The target was a carboxypeptidase regulatory-like domain-containing protein from Planctomycetaceae.

Target sequence: MNSVRQTSLSLFARISMICGLVAFTGCGGSGDPIPMLVPVTGMVEYLGKPLAGAAVSFSPQQAAETGSQRTSLGRTDENGVFTLMYNADYEGAIIGSHIVRISKLEGTDEEPGGEMLPSKYNAQSTLTETVSADGTNDFFFQLKK

Starting antibody Fv, numbered sequentially along each chain: VH: DVQLQESGPGLVKPSQSLSLTCTVTGYSNIEFLFLNWIRQFPGNKLEWMGYINEFEKTYYNPSLKSRISITRDTSKNQFFLQLNSVTTEDTATYYCAIIFDSLPYWGQGTLVTVSA VL: DIVLTQSPTIMSVSPGEKVTLTCSASSSVSNNYLYWYQQKPGSSPKVWIYSASKLASGVPARFSGSGSGTSYSLTISSMEAEDAASYFCLQTSKAPYTFGGGTKLELK

All structures and changes in binding were computational predictions, and none was confirmed by measurement.

The predicted effect of heavy L103F with light Y33F on binding was strongly detrimental. In the parent, heavy L103 lay against target Q124, while light Y33 hydrogen-bonded to target E106 and the E115 backbone. The candidate could not be placed reliably, so neither the added bulk nor the missing hydroxyl could be singled out.

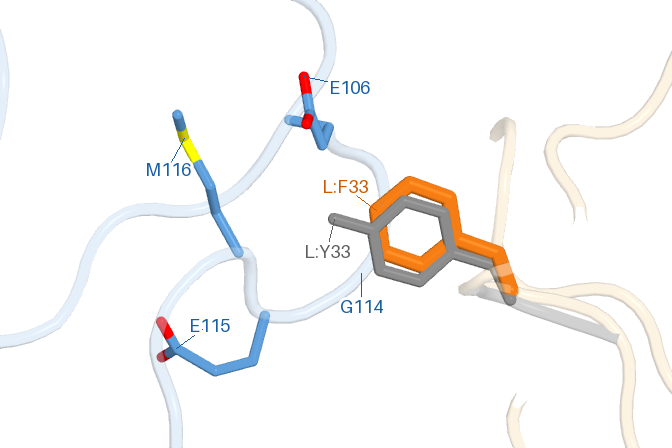
Light Y33F, overlaid on the parent's pose beside target E106, G114, E115 and M116, with the old side chain gray, the new one orange and target residues blue. These views use one predicted model apiece and draw its polar contacts as dashes; some don't hold up in repeat predictions, and the text doesn't count them.

The expected effect on affinity of heavy E54Q, heavy F100Q and light A95V was beneficial. In CDR-H3, heavy Q100 gave up the phenylalanine's contacts with target L105 and G114, stayed against E115 and gained a hydrogen bond to N122, suggesting that an amide suited this partly polar site. Heavy Q54 only grazed the target, and light V95 preserved the backbone hydrogen bond to target P112. Although light Y33 lost its bond to target E106, all three mutations were carried forward.

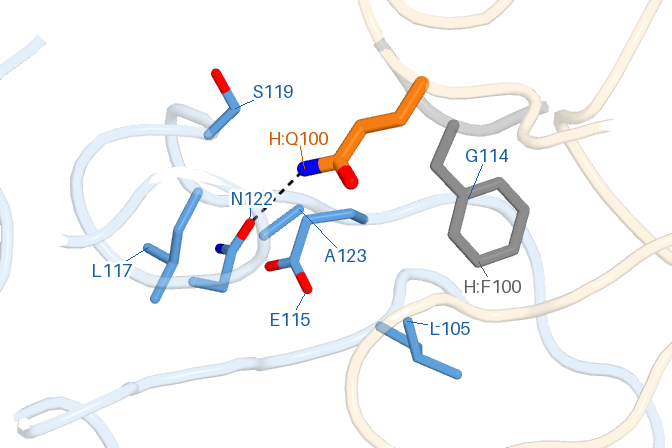
Heavy F100Q among target L105, G114, E115, L117, S119, N122 and A123.

Checked in silico, heavy F32D with heavy L103G appeared to be a large downgrade. Heavy F32 in CDR-H1 had rested against target S57, T71, L73 and R101. Aspartate retained S57 and formed a salt bridge with R101, while heavy G103 lost target Q124. The new charge pair probably could not repay the lost packing.

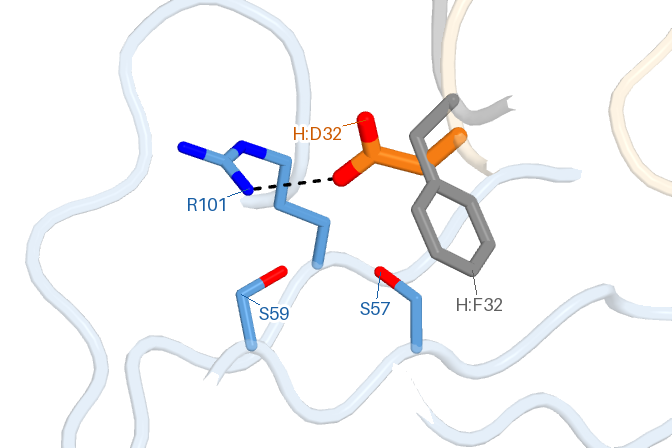
Heavy F32D near target S57, S59 and R101, with the parent overlaid on the new pose.

For the heavy E31V and Q100K candidate, the interface was predicted to bind far worse. Heavy E31 had only brushed target T71, whereas heavy Q100 had hydrogen-bonded to target N122. No dependable pose emerged to show whether lysine could exploit the nearby acidic target E115.

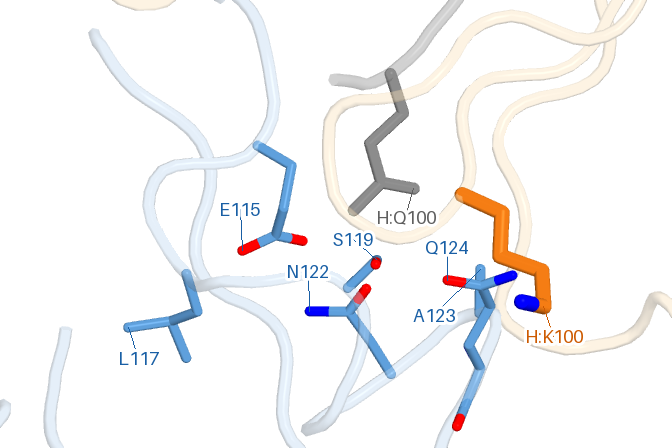
Heavy Q100K, overlaid on the parent's pose among target E115, L117, S119, N122, A123 and Q124.

With heavy D101S, light Y33L and light V95R, predicted affinity fell sharply relative to the parent. Heavy D101 had lain at the fringe of target P118 and S119, light Y33 against target E106 and G114, and light V95 against target E111 and P112. Losing a ring and introducing a long charged side chain may have disturbed the fit along this loop, but the pose was too uncertain to tell.

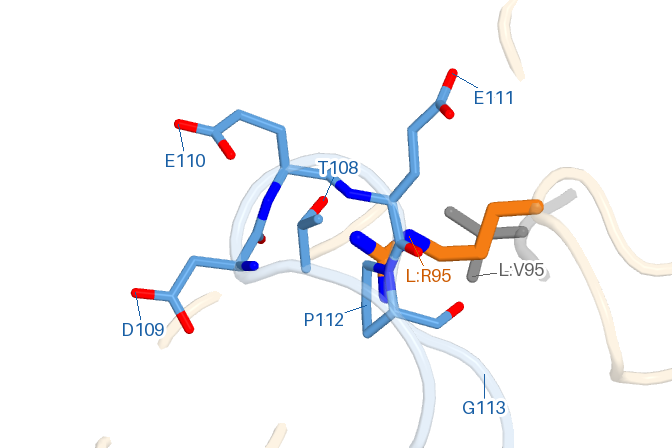
Light V95R, overlaid on the parent's pose beside target residues T108 to G113.

The computed effect of heavy F32Q with heavy L103H was strongly unfavorable. Heavy Q32 hydrogen-bonded to target S59 and kept R101, but lost the ring's other contacts. Heavy H103 stayed against target Q124 and bonded to S119. Meanwhile, heavy Y27 left target A123 and heavy Q100 left target E115. New polar bonds again seemed a poor exchange for established packing.

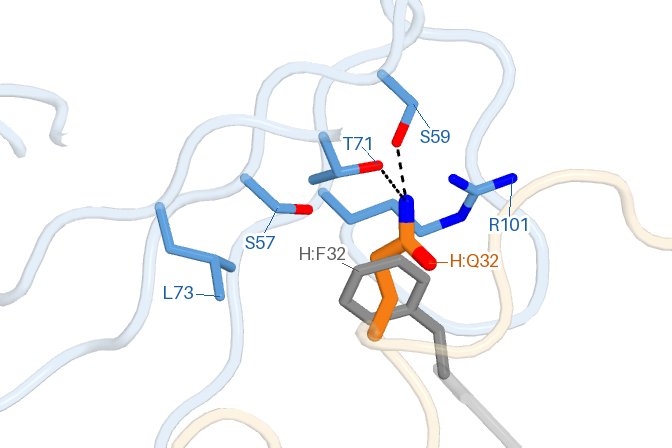
Heavy F32Q with target S57, S59, T71, L73 and R101.

For heavy N53Y alone, the expected effect on affinity was highly detrimental. The asparagine in CDR-H2 had made no lasting contact, whereas tyrosine reached target L105 and hydrogen-bonded to S103 and E115. However, heavy Q100 lost target E115 and N122, and heavy F32 lost target T71. In this parent, the ring's gains may have come at its neighbors' expense.

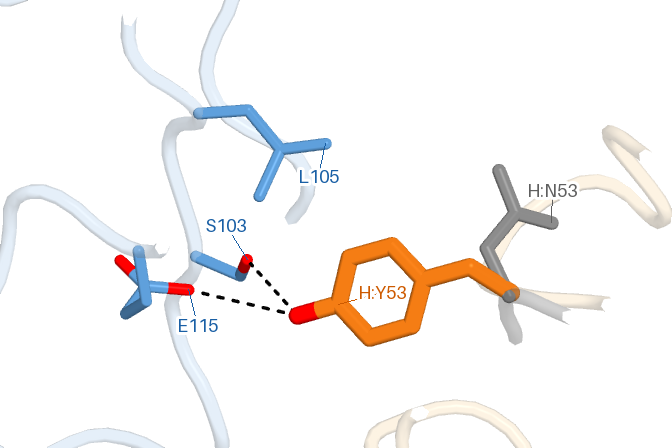
Heavy N53Y with target S103, L105 and E115.

Evaluated computationally, heavy Q100K, heavy L103Y and light T92V amounted to a major downgrade. The pose shifted, and all three positions disengaged, giving up contacts with target E115, N122 and Q124 and the backbone hydrogen bond from light T92 to target G114. The longer CDR-H3 side chains may not have fitted the original arrangement.

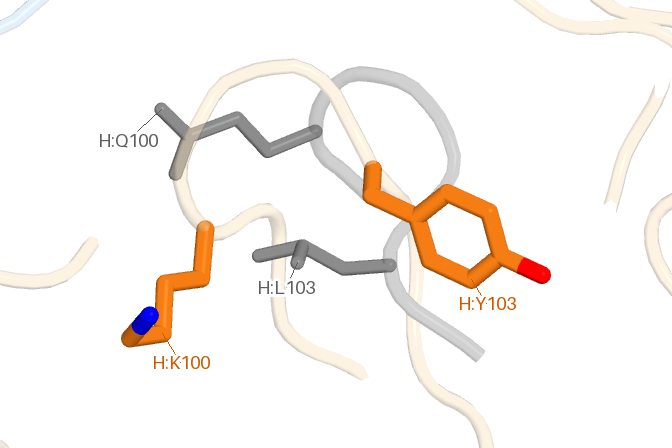
Heavy Q100K and L103Y, with the parent overlaid on the new pose and no target residue close enough to draw.

For the heavy L33M candidate, the modelled interface bound worse. Leucine had made glancing contact with target A123, which the more flexible methionine did not sustain. Heavy N29 gained a hydrogen bond to target S59, and these small changes did not clearly explain the decline.

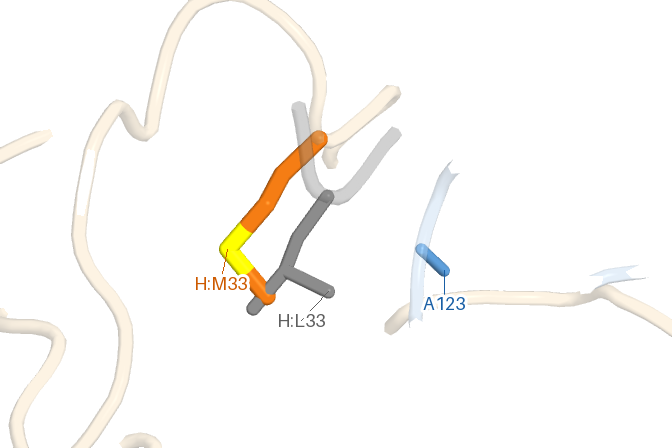
Heavy L33M near target A123.

With heavy Y27S and Y59F, predicted affinity dropped far below the parent's. Both tyrosines had combined packing with a hydrogen bond to the target backbone: heavy Y27 at target A123, and heavy Y59 across target P112 and D109. Serine lacked the ring and reach, and phenylalanine the hydroxyl. Either loss could have mattered, but no credible pose was obtained.

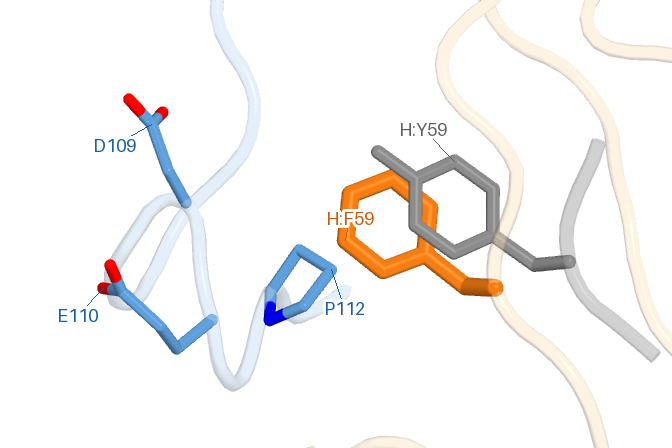
Heavy Y59F with target D109, E110 and P112.

The predicted effect of heavy F34S, heavy Q100R and light Y33K was severely detrimental. These mutations removed the rings lying against target L105, E106 and G114, along with the amide bonded to target N122. The complex could not be modelled with confidence, and added positive charge seemed insufficient despite the target loop's acidity.

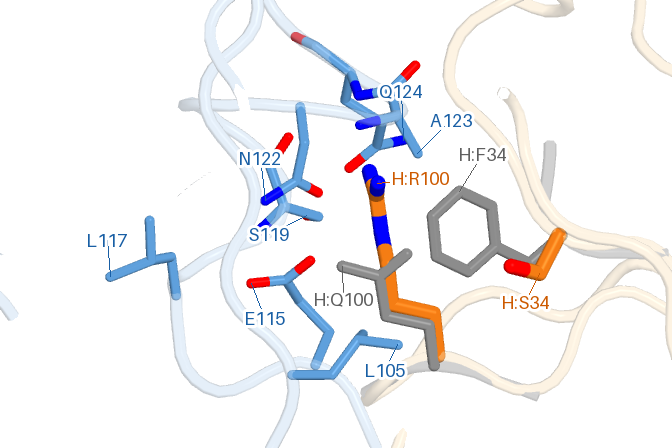
Heavy Q100R and F34S, overlaid on the parent's pose near target L105, E115, L117, S119, N122, A123 and Q124.

The expected effect on affinity of heavy N53Y with light Y33F was beneficial. Heavy Y53 hydrogen-bonded to target S103 but not E115, and this time heavy Q100 kept its contacts. Light F33 extended its packing from target E106 and G114 to E115 and M116, and light K94 regained a salt bridge with target E111. The light Y33 hydroxyl had already lost its bond to E106 in this parent, so removing it may have cost little while letting the loop accommodate heavy Y53. Both mutations were carried forward, although each had appeared in a much poorer candidate.

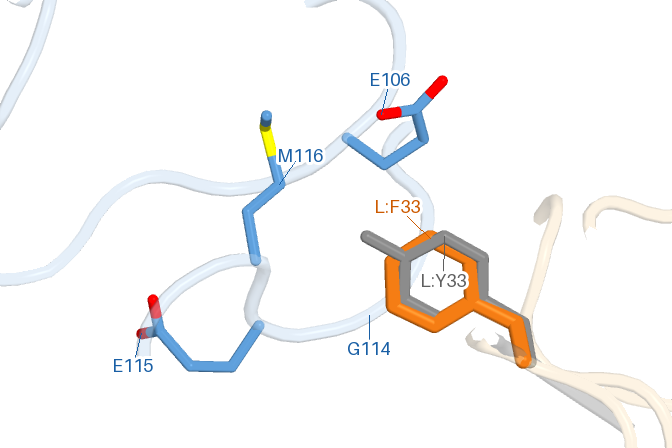
Light Y33F with target E106, G114, E115 and M116.

Checked in silico, heavy Y59R proved a large downgrade, with no trustworthy pose. Tyrosine had lain against target P112 and hydrogen-bonded to the D109 backbone. Arginine offered a charge complementary to that acidic stretch, but presumably could not reproduce the ring's fit and the hydroxyl's placement.

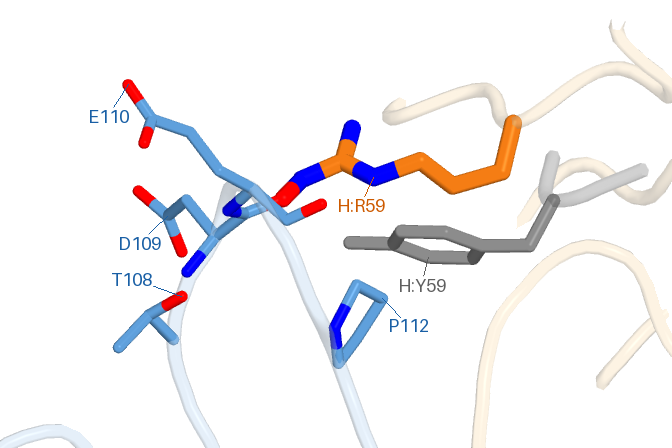
Heavy Y59R with target T108, D109, E110 and P112.

For the heavy F34I candidate, the interface was predicted to bind better. Phenylalanine had pressed against target L105 and E115, which isoleucine only skimmed, and heavy Y53 now settled against L105. The smaller hydrophobic side chain plausibly made room for that tyrosine. The mutation was retained despite the loss of the salt bridge between light K94 and target E111.

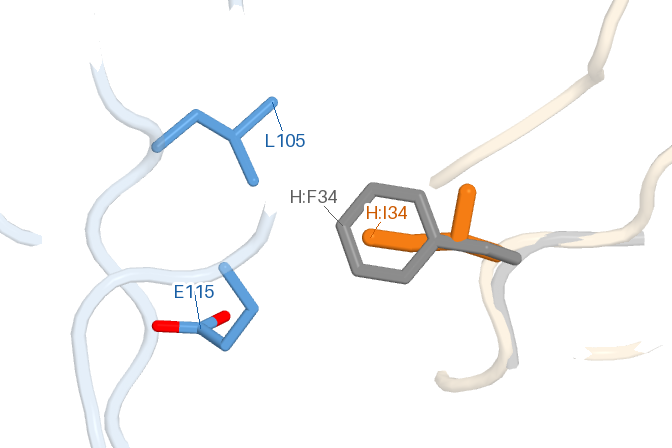
Heavy F34I with target L105 and E115.

With heavy N29P and Y53M, computed affinity fell relative to the parent. Heavy P29 traded a marginal contact with target R101 for packing against S59. Heavy M53 kept target L105 but lost the hydrogen bond to S103, and heavy D101 lost its bond to the target S119 backbone. The missing hydroxyl was a plausible cause, though proline could also have constrained CDR-H1.

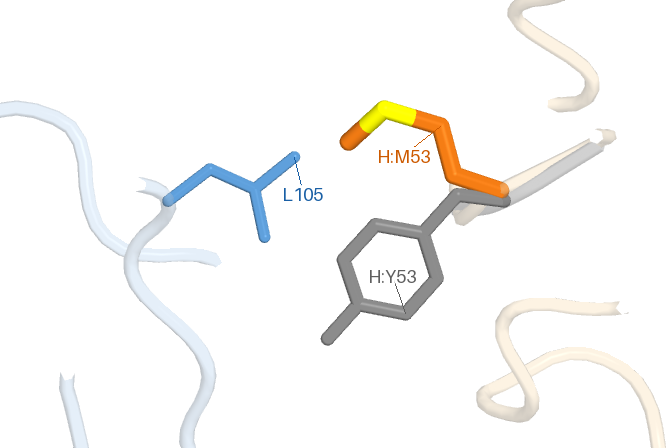
Heavy Y53M beside target L105, with the parent overlaid on the new pose.

The best design overall carried heavy F34I, N53Y, E54Q and F100Q with light Y33F and A95V. It had a confidently modelled interface and was predicted to bind far better than the starting antibody.

Final sequence: VH: DVQLQESGPGLVKPSQSLSLTCTVTGYSNIEFLILNWIRQFPGNKLEWMGYIYQFEKTYYNPSLKSRISITRDTSKNQFFLQLNSVTTEDTATYYCAIIQDSLPYWGQGTLVTVSA VL: DIVLTQSPTIMSVSPGEKVTLTCSASSSVSNNFLYWYQQKPGSSPKVWIYSASKLASGVPARFSGSGSGTSYSLTISSMEAEDAASYFCLQTSKVPYTFGGGTKLELK

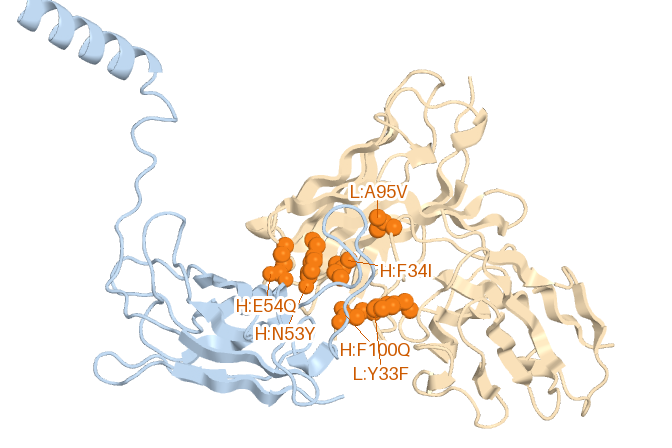
The final complex, with the target pale blue, the antibody pale orange and side chains differing from the start as orange spheres.

Taken together, the predictions favored aromatic packing supported by well-placed, neutral hydrogen-bonding groups. Heavy F32 covered target S57, T71 and R101, with heavy F55 against target L73. Tyrosines supplied both ring and hydroxyl at heavy 27 (target A123), heavy 53 (target S103 and L105) and heavy 59 (target D109 and P112). Heavy Y53 was favored only in company with light F33, which spanned target E106 and G114 to M116, and the pair did better with isoleucine than phenylalanine at heavy 34. Glutamine at heavy 100 reached target N122, while leucines at heavy 33 and 103 met target A123 and Q124. Heavy D101 and Y105 added hydrogen bonds to target S119 and Q124, and light T92 and V95 held target G114 and P112 through backbone bonds.

The predictions disfavored polar replacements for heavy F32, substitutions at heavy Y59 or L103, and new lysines or arginines facing the acidic target loop. Most of these changes were tested only in combination, so their individual costs remained uncertain. In general, new contacts were favored only when the existing packing and the bond from heavy Q100 to target N122, once formed, were largely preserved.